Side-chain swaps in a minibinder against a Saezia sanguinis HicB-like protein

The target is a protein from Saezia sanguinis that contains a HicB-like antitoxin domain. Its binding site spans helices, loops and strands, mixing nonpolar and charged side chains.

Target sequence: MKFPIRIRQEENELILDAVPAFAIVLNYRVLDTVRGQSVEEVEQKTKKLLSDTLHRFILADEYVGLPRMLSIYQKSELQVAEHNKIWTTVDIEVDDLALPVEQTSVTLPADLVKKLQAMASTIDSSVDMMLTVLLAHTRAEYKKD

Starting binder, 76 residues: MSKYLQDKVSREEMKEAYRELLAAAREAIKKYGKGNKEKIAKAKDKVIEELAKKYGLTKHEVELMSDAGLILVYLE

This is the structural model for those sequences.
Amino acid sequence: MKFPIRIRQEENELILDAVPAFAIVLNYRVLDTVRGQSVEEVEQKTKKLLSDTLHRFILADEYVGLPRMLSIYQKSELQVAEHNKIWTTVDIEVDDLALPVEQTSVTLPADLVKKLQAMASTIDSSVDMMLTVLLAHTRAEYKKD
Amino acid sequence: MSKYLQDKVSREEMKEAYRELLAAAREAIKKYGKGNKEKIAKAKDKVIEELAKKYGLTKHEVELMSDAGLILVYLE
């Protein structure tokens, strides 16, 4: 599952500026602790941060936002005058969560299977990771009721 | 003090911040043209400063508020 991130350029380093899918629930003060000399270094550190965050949120039934396509952010009229910002993605899959896994089989209406595959495809996600995030999101919303 | 955006502003306020910033960008593009990036940035920055004052946030926190608002609007 590809999560859009924004990196800001400072004079001497790159700093994690935003993770929009986590903006509601992430301690945004930890963003400034993710720094590097290259986009790749910030991406690797951000992947670790988000994998650890998802691990914690899934265990605690906390809300996880669904990412949007990177192109939504890149094509926004808000980007027209953006300076010293770099948009990229970090890819997180089930194995990155370091949670126990169990395999199961399900039978679903064919139209729902197609919708699930389409949703996963739009953010370059496996179906397994898409279901993981959808179930975690739904558990968090049900708990609020 | 909370370190989480959701403890400082509501989901509706996040959506409103996104819409206000988008409206400012659209108005500046219409008035000055898409190529006038400096004036478009200034118009956006004015709204960011107003929202920062309104909610007692930093400019960066307002940007994060708008990022969250964009996601919430696309869920509708």
């Amino acid at each position: 599952m590809k999560f859009p991130i924004r990196i800001r350029q400072e004079e001497n380093e790159l700093i994690l500026d935003a993770v929009p899918a986590f903006a509601i629930v992430l301690n945004y003060r930890v963003l400034d602790t993710v720094r590097g000399q290259s986009v790749e270094e910030v991406e690797q550190k951000t992947k670790k941060l988000l994998s650890d965050t998802l691990h914690r949120f899934i265990l605690a039934d906390e809300y996880v936002g669904l990412p949007r396509m990177l192109s939504i952010y890149q094509k926004s009229e808000l980007q027209v005058a953006e300076h010293n910002k770099i948009w990229t993605t970090v890819d997180i899959e089930v194995d990155d969560l370091a949670l126990p896994v169990e395999q199961t089989s399900v039978t679903l209406p064919a139209d729902l299977v197609k919708k699930l595959q389409a949703m996963a495809s739009t953010i370059d996600s496996s179906v397994d990771m898409m279901l993981t995030v959808l179930l975690a999101h739904t558990r968090a919303e049900y708990k609020k009721d | 003090m909370s370190k989480y955006l959701q403890d400082k502003v509501s989901r509706e306020e996040m959506k409103e911040a996104y819409r206000e910033l988008l409206a400012a960008a659209r108005e500046a593009i219409k008035k000055y043209g898409k190529g006038n990036k400096e004036k478009i940035a200034k118009a956006k920055d004015k709204v960011i400063e107003e929202l920062a004052k309104k909610y007692g946030l930093t400019k960066h926190e307002v940007e994060l508020m708008s990022d969250a608002g964009l996601i919430l609007v696309y869920l509708e």

The binder meets this site with an N-terminal loop and three helices. Each trial alters the best design so far, called the reference, and is compared with it. All structures and binding outcomes here are predicted, not measured.

1. Swapping E to Y at position 61, in helix 3, is predicted to be highly detrimental to binding. The glutamate hydrogen-bonds to target Y28 and rests against it. The variant cannot be placed reliably, perhaps because a bulky ring does not fit there.

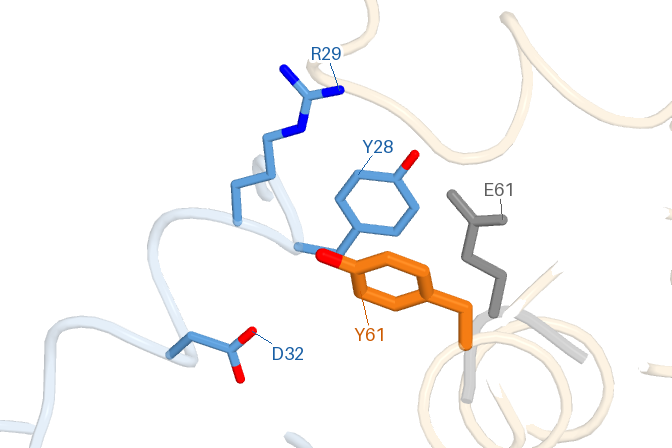
E to Y at position 61 near target Y28, R29 and D32, with the old side chain gray, the new one orange and target residues blue. Only one of the repeated predictions is pictured each time, with dashes for its possible hydrogen bonds; the text counts only contacts that most of the models share.

2. K to A at position 3 with L to I at position 22: predicted binding rises, making this the reference. In the loop, A3 forms a backbone hydrogen bond with target Y28, and a positive charge beside target R29 disappears. In helix 1, I22 sits against target E77 and L78, which leucine only grazed. Either swap could be responsible.

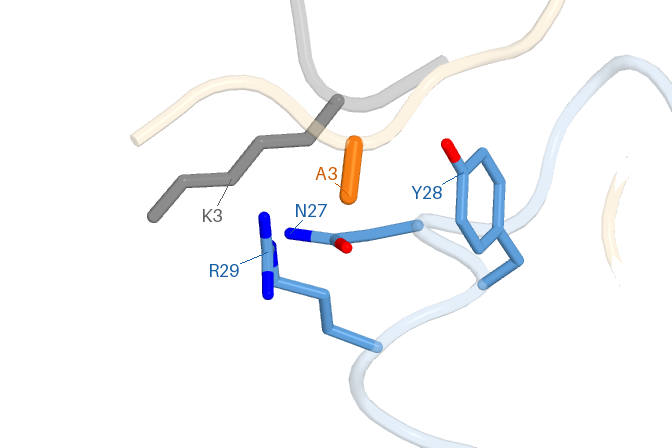
K to A at position 3, with target N27, Y28 and R29.

3. For L to E at position 75, the computed verdict is an improved binder, and the swap is kept. This helix 3 residue trades contact with target R68 for a hydrogen bond to target Y63. An acid may suit these polar, positively charged surroundings better than leucine.

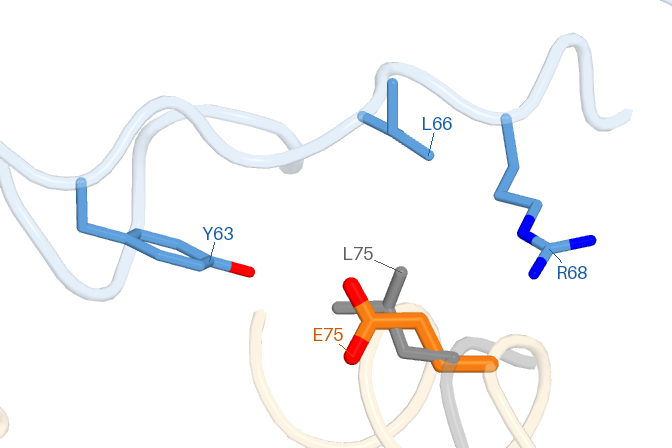
L to E at position 75, with target Y63, L66 and R68 and the old binder overlaid on the new pose.

4. With A to Y at position 25, the complex is likely about as tight as the reference, which stays. The tyrosine in helix 1 keeps contact with target E77 and reaches V80, but binder L21 and R26 lose their packing against the target. Gains and losses may cancel.

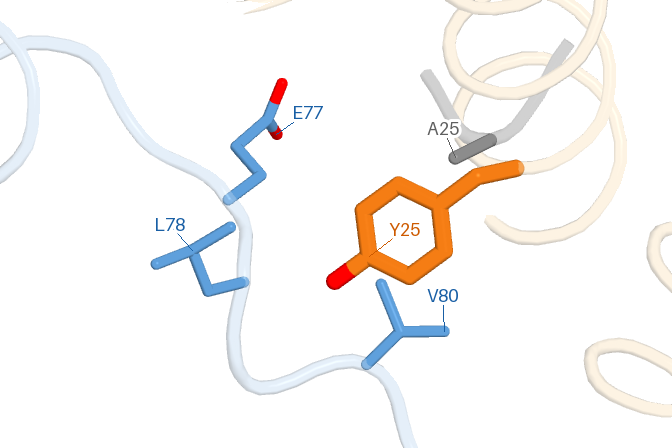
A to Y at position 25, with target E77, L78 and V80.

5. Swapping A to V at position 68 is predicted to weaken binding. Alanine in helix 3 touches target I24, and valine adds A23. However, binder L5 loses target A23 and binder D67 loses target P20, suggesting that the branched side chain crowds its neighbours.

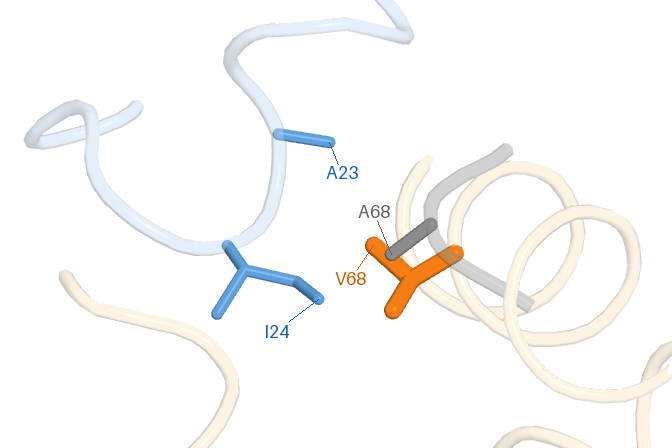
A to V at position 68, with target A23 and I24.

6. D to L at position 67: predicted binding falls far below the reference. The aspartate in helix 3 forms a salt bridge with target R6 and lies against P20. The variant has no dependable bound model, plausibly because leucine leaves the arginine without its charge partner.

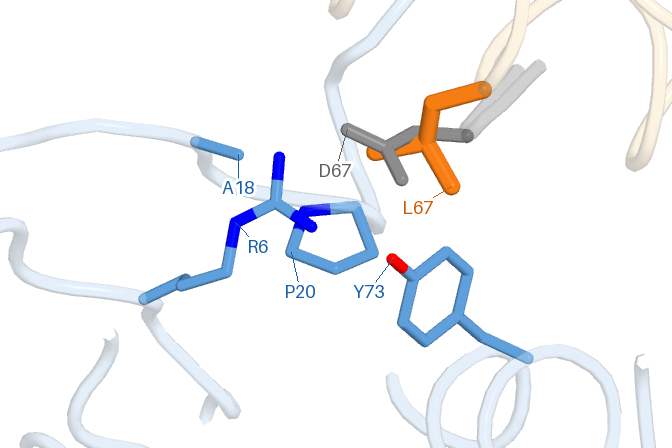
D to L at position 67, with target R6, A18, P20 and Y73.

7. For L to M at position 64, the computed verdict is a severely impaired binder. Leucine in helix 3 nestles among target A18, Y28 and L31, whereas methionine misses A18. This hydrophobic patch seems to prefer a branched shape to a flexible chain.

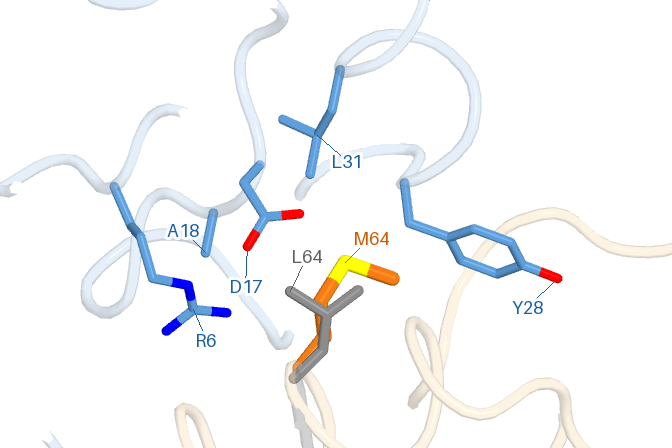
L to M at position 64, with target A18, Y28 and L31.

8. With L to K at position 70 and Y to D at position 74, the complex is likely tighter, and both helix 3 swaps carry forward. Binder L70 had no stable partner and Y74 only brushed target R68. Their replacements merely skim target S76 and S71, respectively, and binder E75 loses its bond to target Y63. These contacts do not explain the gain.

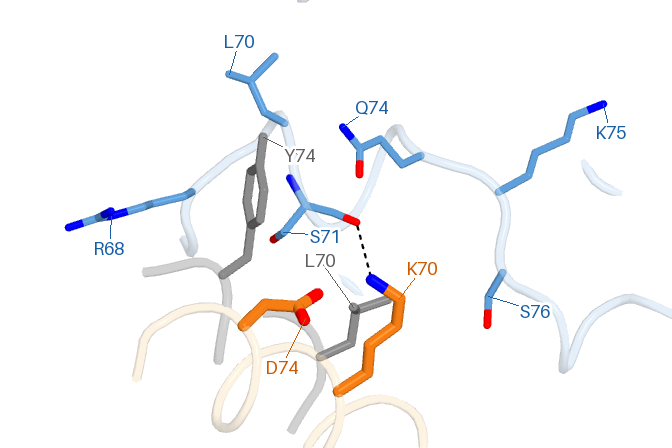
L to K at position 70 and Y to D at position 74, with target R68, S71 and S76.

9. Swapping A to L at position 41 is predicted to benefit binding, giving a new reference. Alanine in helix 2 scarcely reaches target A81 and H83, while leucine settles against A81 and E82, probably filling spare space. Nearby, binder K44 gains packing with target L78 and shifts a hydrogen bond from the backbone of target V80 to that of A81.

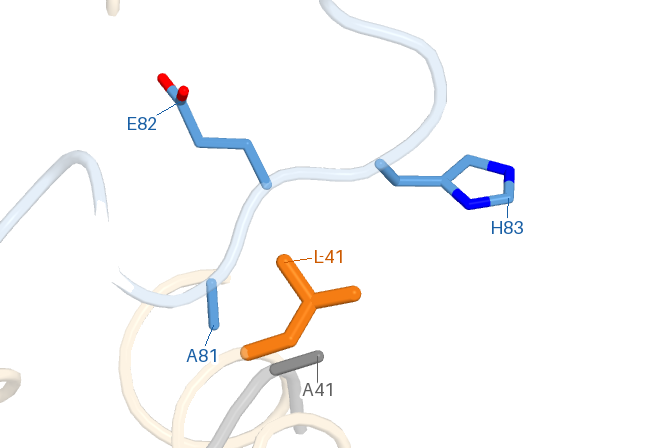
A to L at position 41, with target A81, E82 and H83.

10. Y to S at position 18 with L to H at position 41: predicted binding drops sharply. Serine loses the tyrosine's contact with target L78, and its helix 1 neighbours I22 and R26 also lose packing. Histidine leaves target A81 and E82 for H83. A new salt bridge from binder K44 to target E82 apparently cannot compensate, and neither swap can be blamed alone.

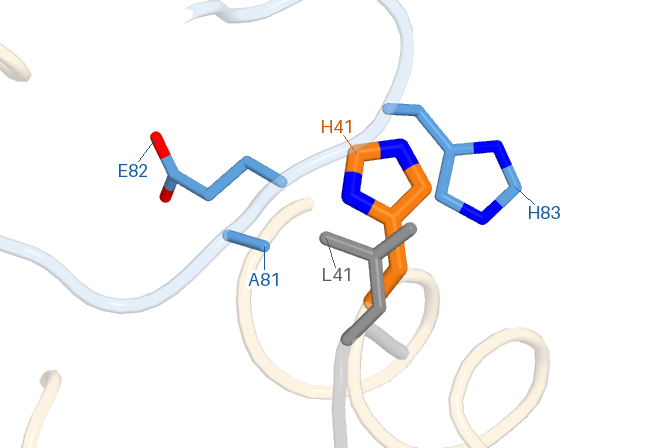
L to H at position 41, with target A81, E82 and H83.

11. For E to Q at position 61 with K to G at position 70, the computed verdict is a much poorer binder. Glutamine preserves the contacts with target Y28 but lacks the charge. Glycine removes the hydrogen bond that K70 makes to the backbone of target S71 in the current reference, and may destabilize helix 3. The two effects cannot be separated.

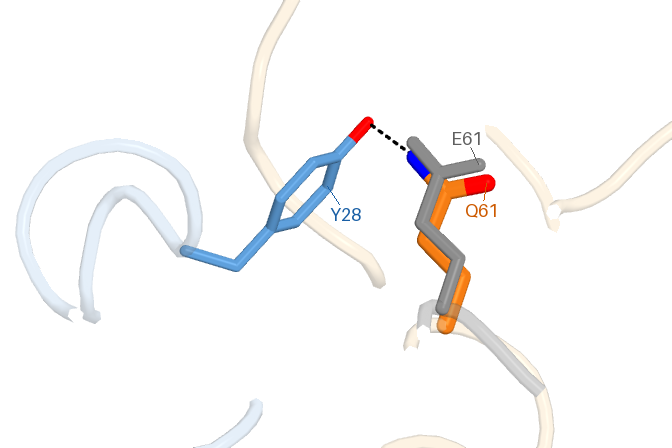
E to Q at position 61, with target Y28.

12. With D to N at position 74, the complex is likely looser than the reference. Aspartate now rests against target S71, whereas asparagine hardly meets it, and binder E75 loses contact with target P67. Since the two side chains are similar in size, charge may be what matters.

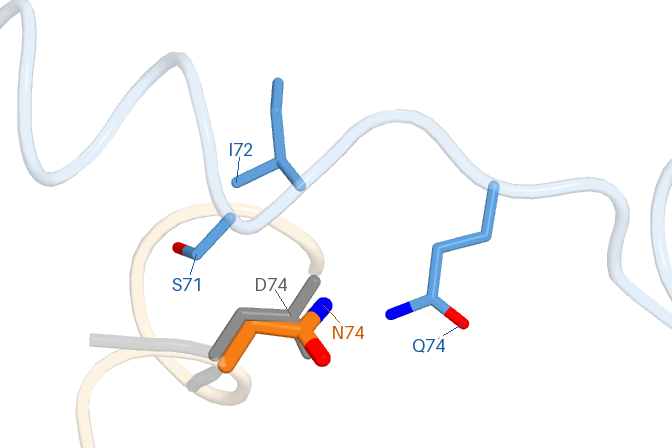
D to N at position 74, with target S71, I72 and Q74.

13. Swapping H to F at position 60 and E to M at position 75 is predicted to harm binding greatly. In the reference, H60 hydrogen-bonds to the side chain and backbone of target D17, and E75 to the backbone of target R68. Nonpolar replacements cannot supply these bonds, which may be why no trustworthy bound arrangement emerges. Their separate contributions are unknown.

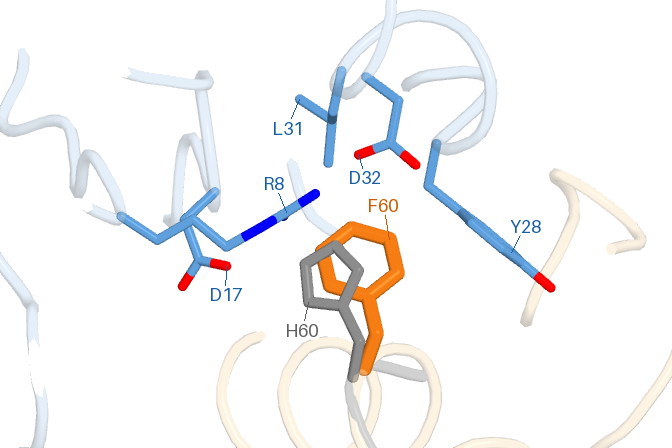
H to F at position 60, overlaid on the earlier design's pose, with target R8, D17 and L31.

14. I to V at position 22 with D to V at position 67: predicted binding is far down, and the variant's placement is uncertain. Valine shortens the side chain facing target E77 and L78, and removes the acid paired with target R6. Trial 6 suggests that losing the acid could suffice, though position 22 may contribute.

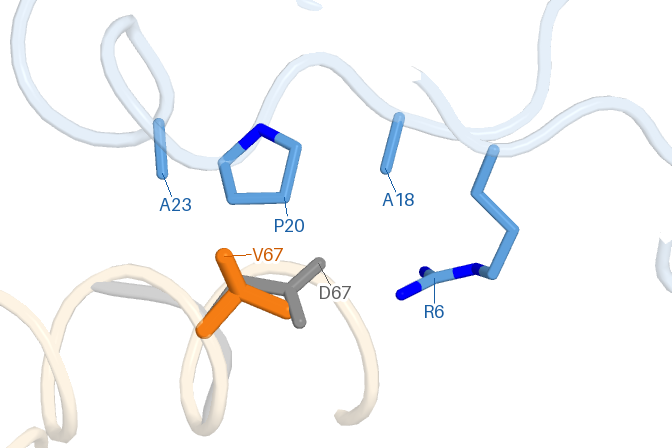
D to V at position 67, overlaid on the earlier design's pose, with target R6, A18 and P20.

15. For Y to P at position 4, the computed verdict is an impaired binder. Tyrosine lies across target V25, L26 and N27, which proline only grazes. Binder A3 also loses its packing and its backbone bond to target Y28, so proline may distort the loop.

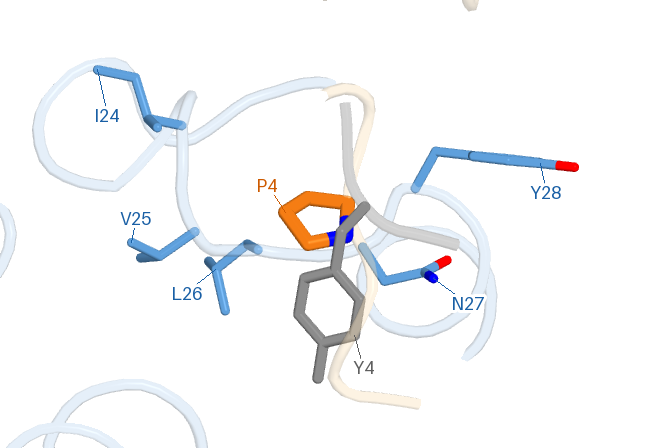
Y to P at position 4, with target V25, L26 and N27.

16. With L to A at position 5, the complex is likely looser. Leucine leans on target Y28, while alanine finds no lasting contact, and binder A3 again loses its hold on target Y28 and R29. The larger side chain probably helps seat the loop.

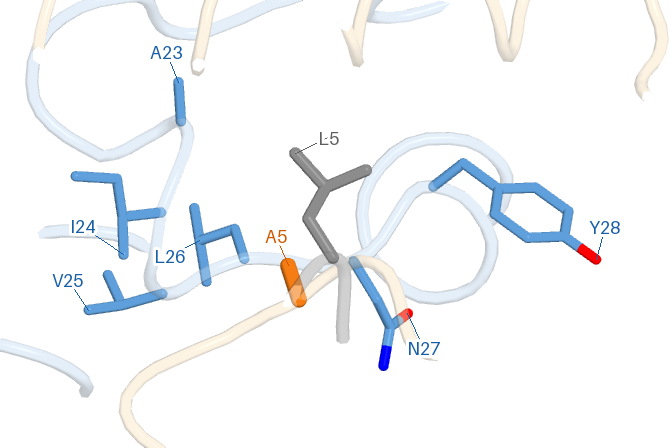
L to A at position 5, with target A23 through Y28.

17. Swapping A to G at position 68 is predicted to be detrimental to binding. Contact with target I24 fades, and binder A3 loses its contacts with target Y28 and R29. Together with trial 5, this suggests a space suited to one methyl group, although alanine also favors a helix more than either replacement.

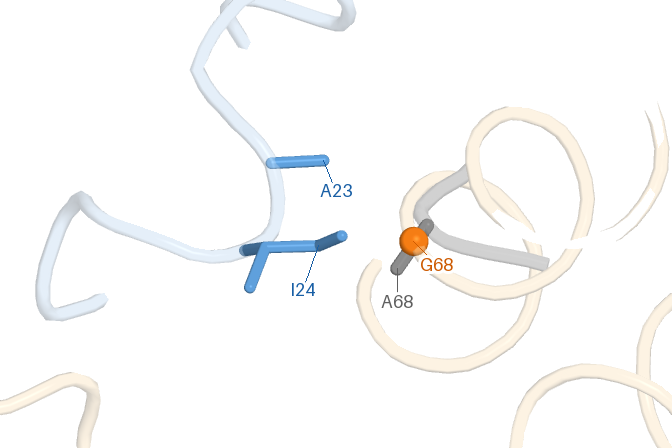
A to G at position 68, with target A23 and I24.

The best design is the one from trial 9, which has a confidently modelled interface and is predicted to bind far better than the start. It carries the new residues A3, I22, L41, K70, D74 and E75.

Final sequence: MSAYLQDKVSREEMKEAYRELIAAAREAIKKYGKGNKEKILKAKDKVIEELAKKYGLTKHEVELMSDAGKILVDEE

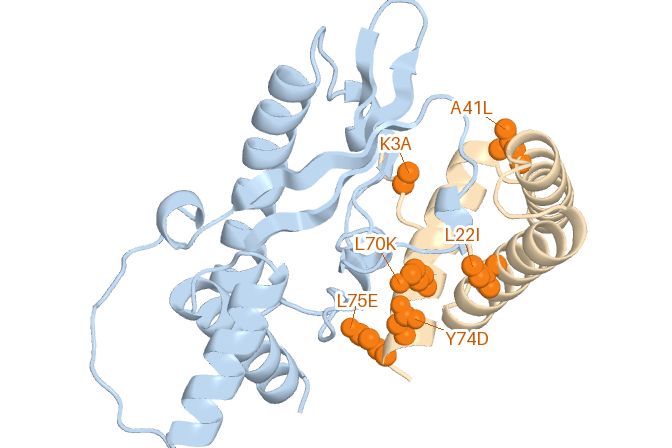
The final complex, with the target pale blue, the binder pale orange and side chains that differ from the start as orange spheres.

Against this target, the predictions favor a helix 3 that combines close nonpolar fit with specific polar partners. Binder L64 fits among target A18, Y28 and L31, and the small A68 meets target I24. Around them, binder H60 pairs with target D17, E61 with target Y28, D67 with target R6, K70 and D74 with target S71, and E75 with the backbone of target R68. The evidence for H60 and K70 comes only from paired swaps.

Elsewhere, the predictions favor sizeable hydrophobic side chains at binder positions 18, 22 and 41 along the target stretch from E77 to E82. In the loop, they favor Y4 and L5, which appear to hold the backbone of A3 against target Y28. They argue against nonpolar replacements for D67, tyrosine at 61, methionine at 64, asparagine at 74, enlarging or shrinking A68, and trimming the loop's large side chains.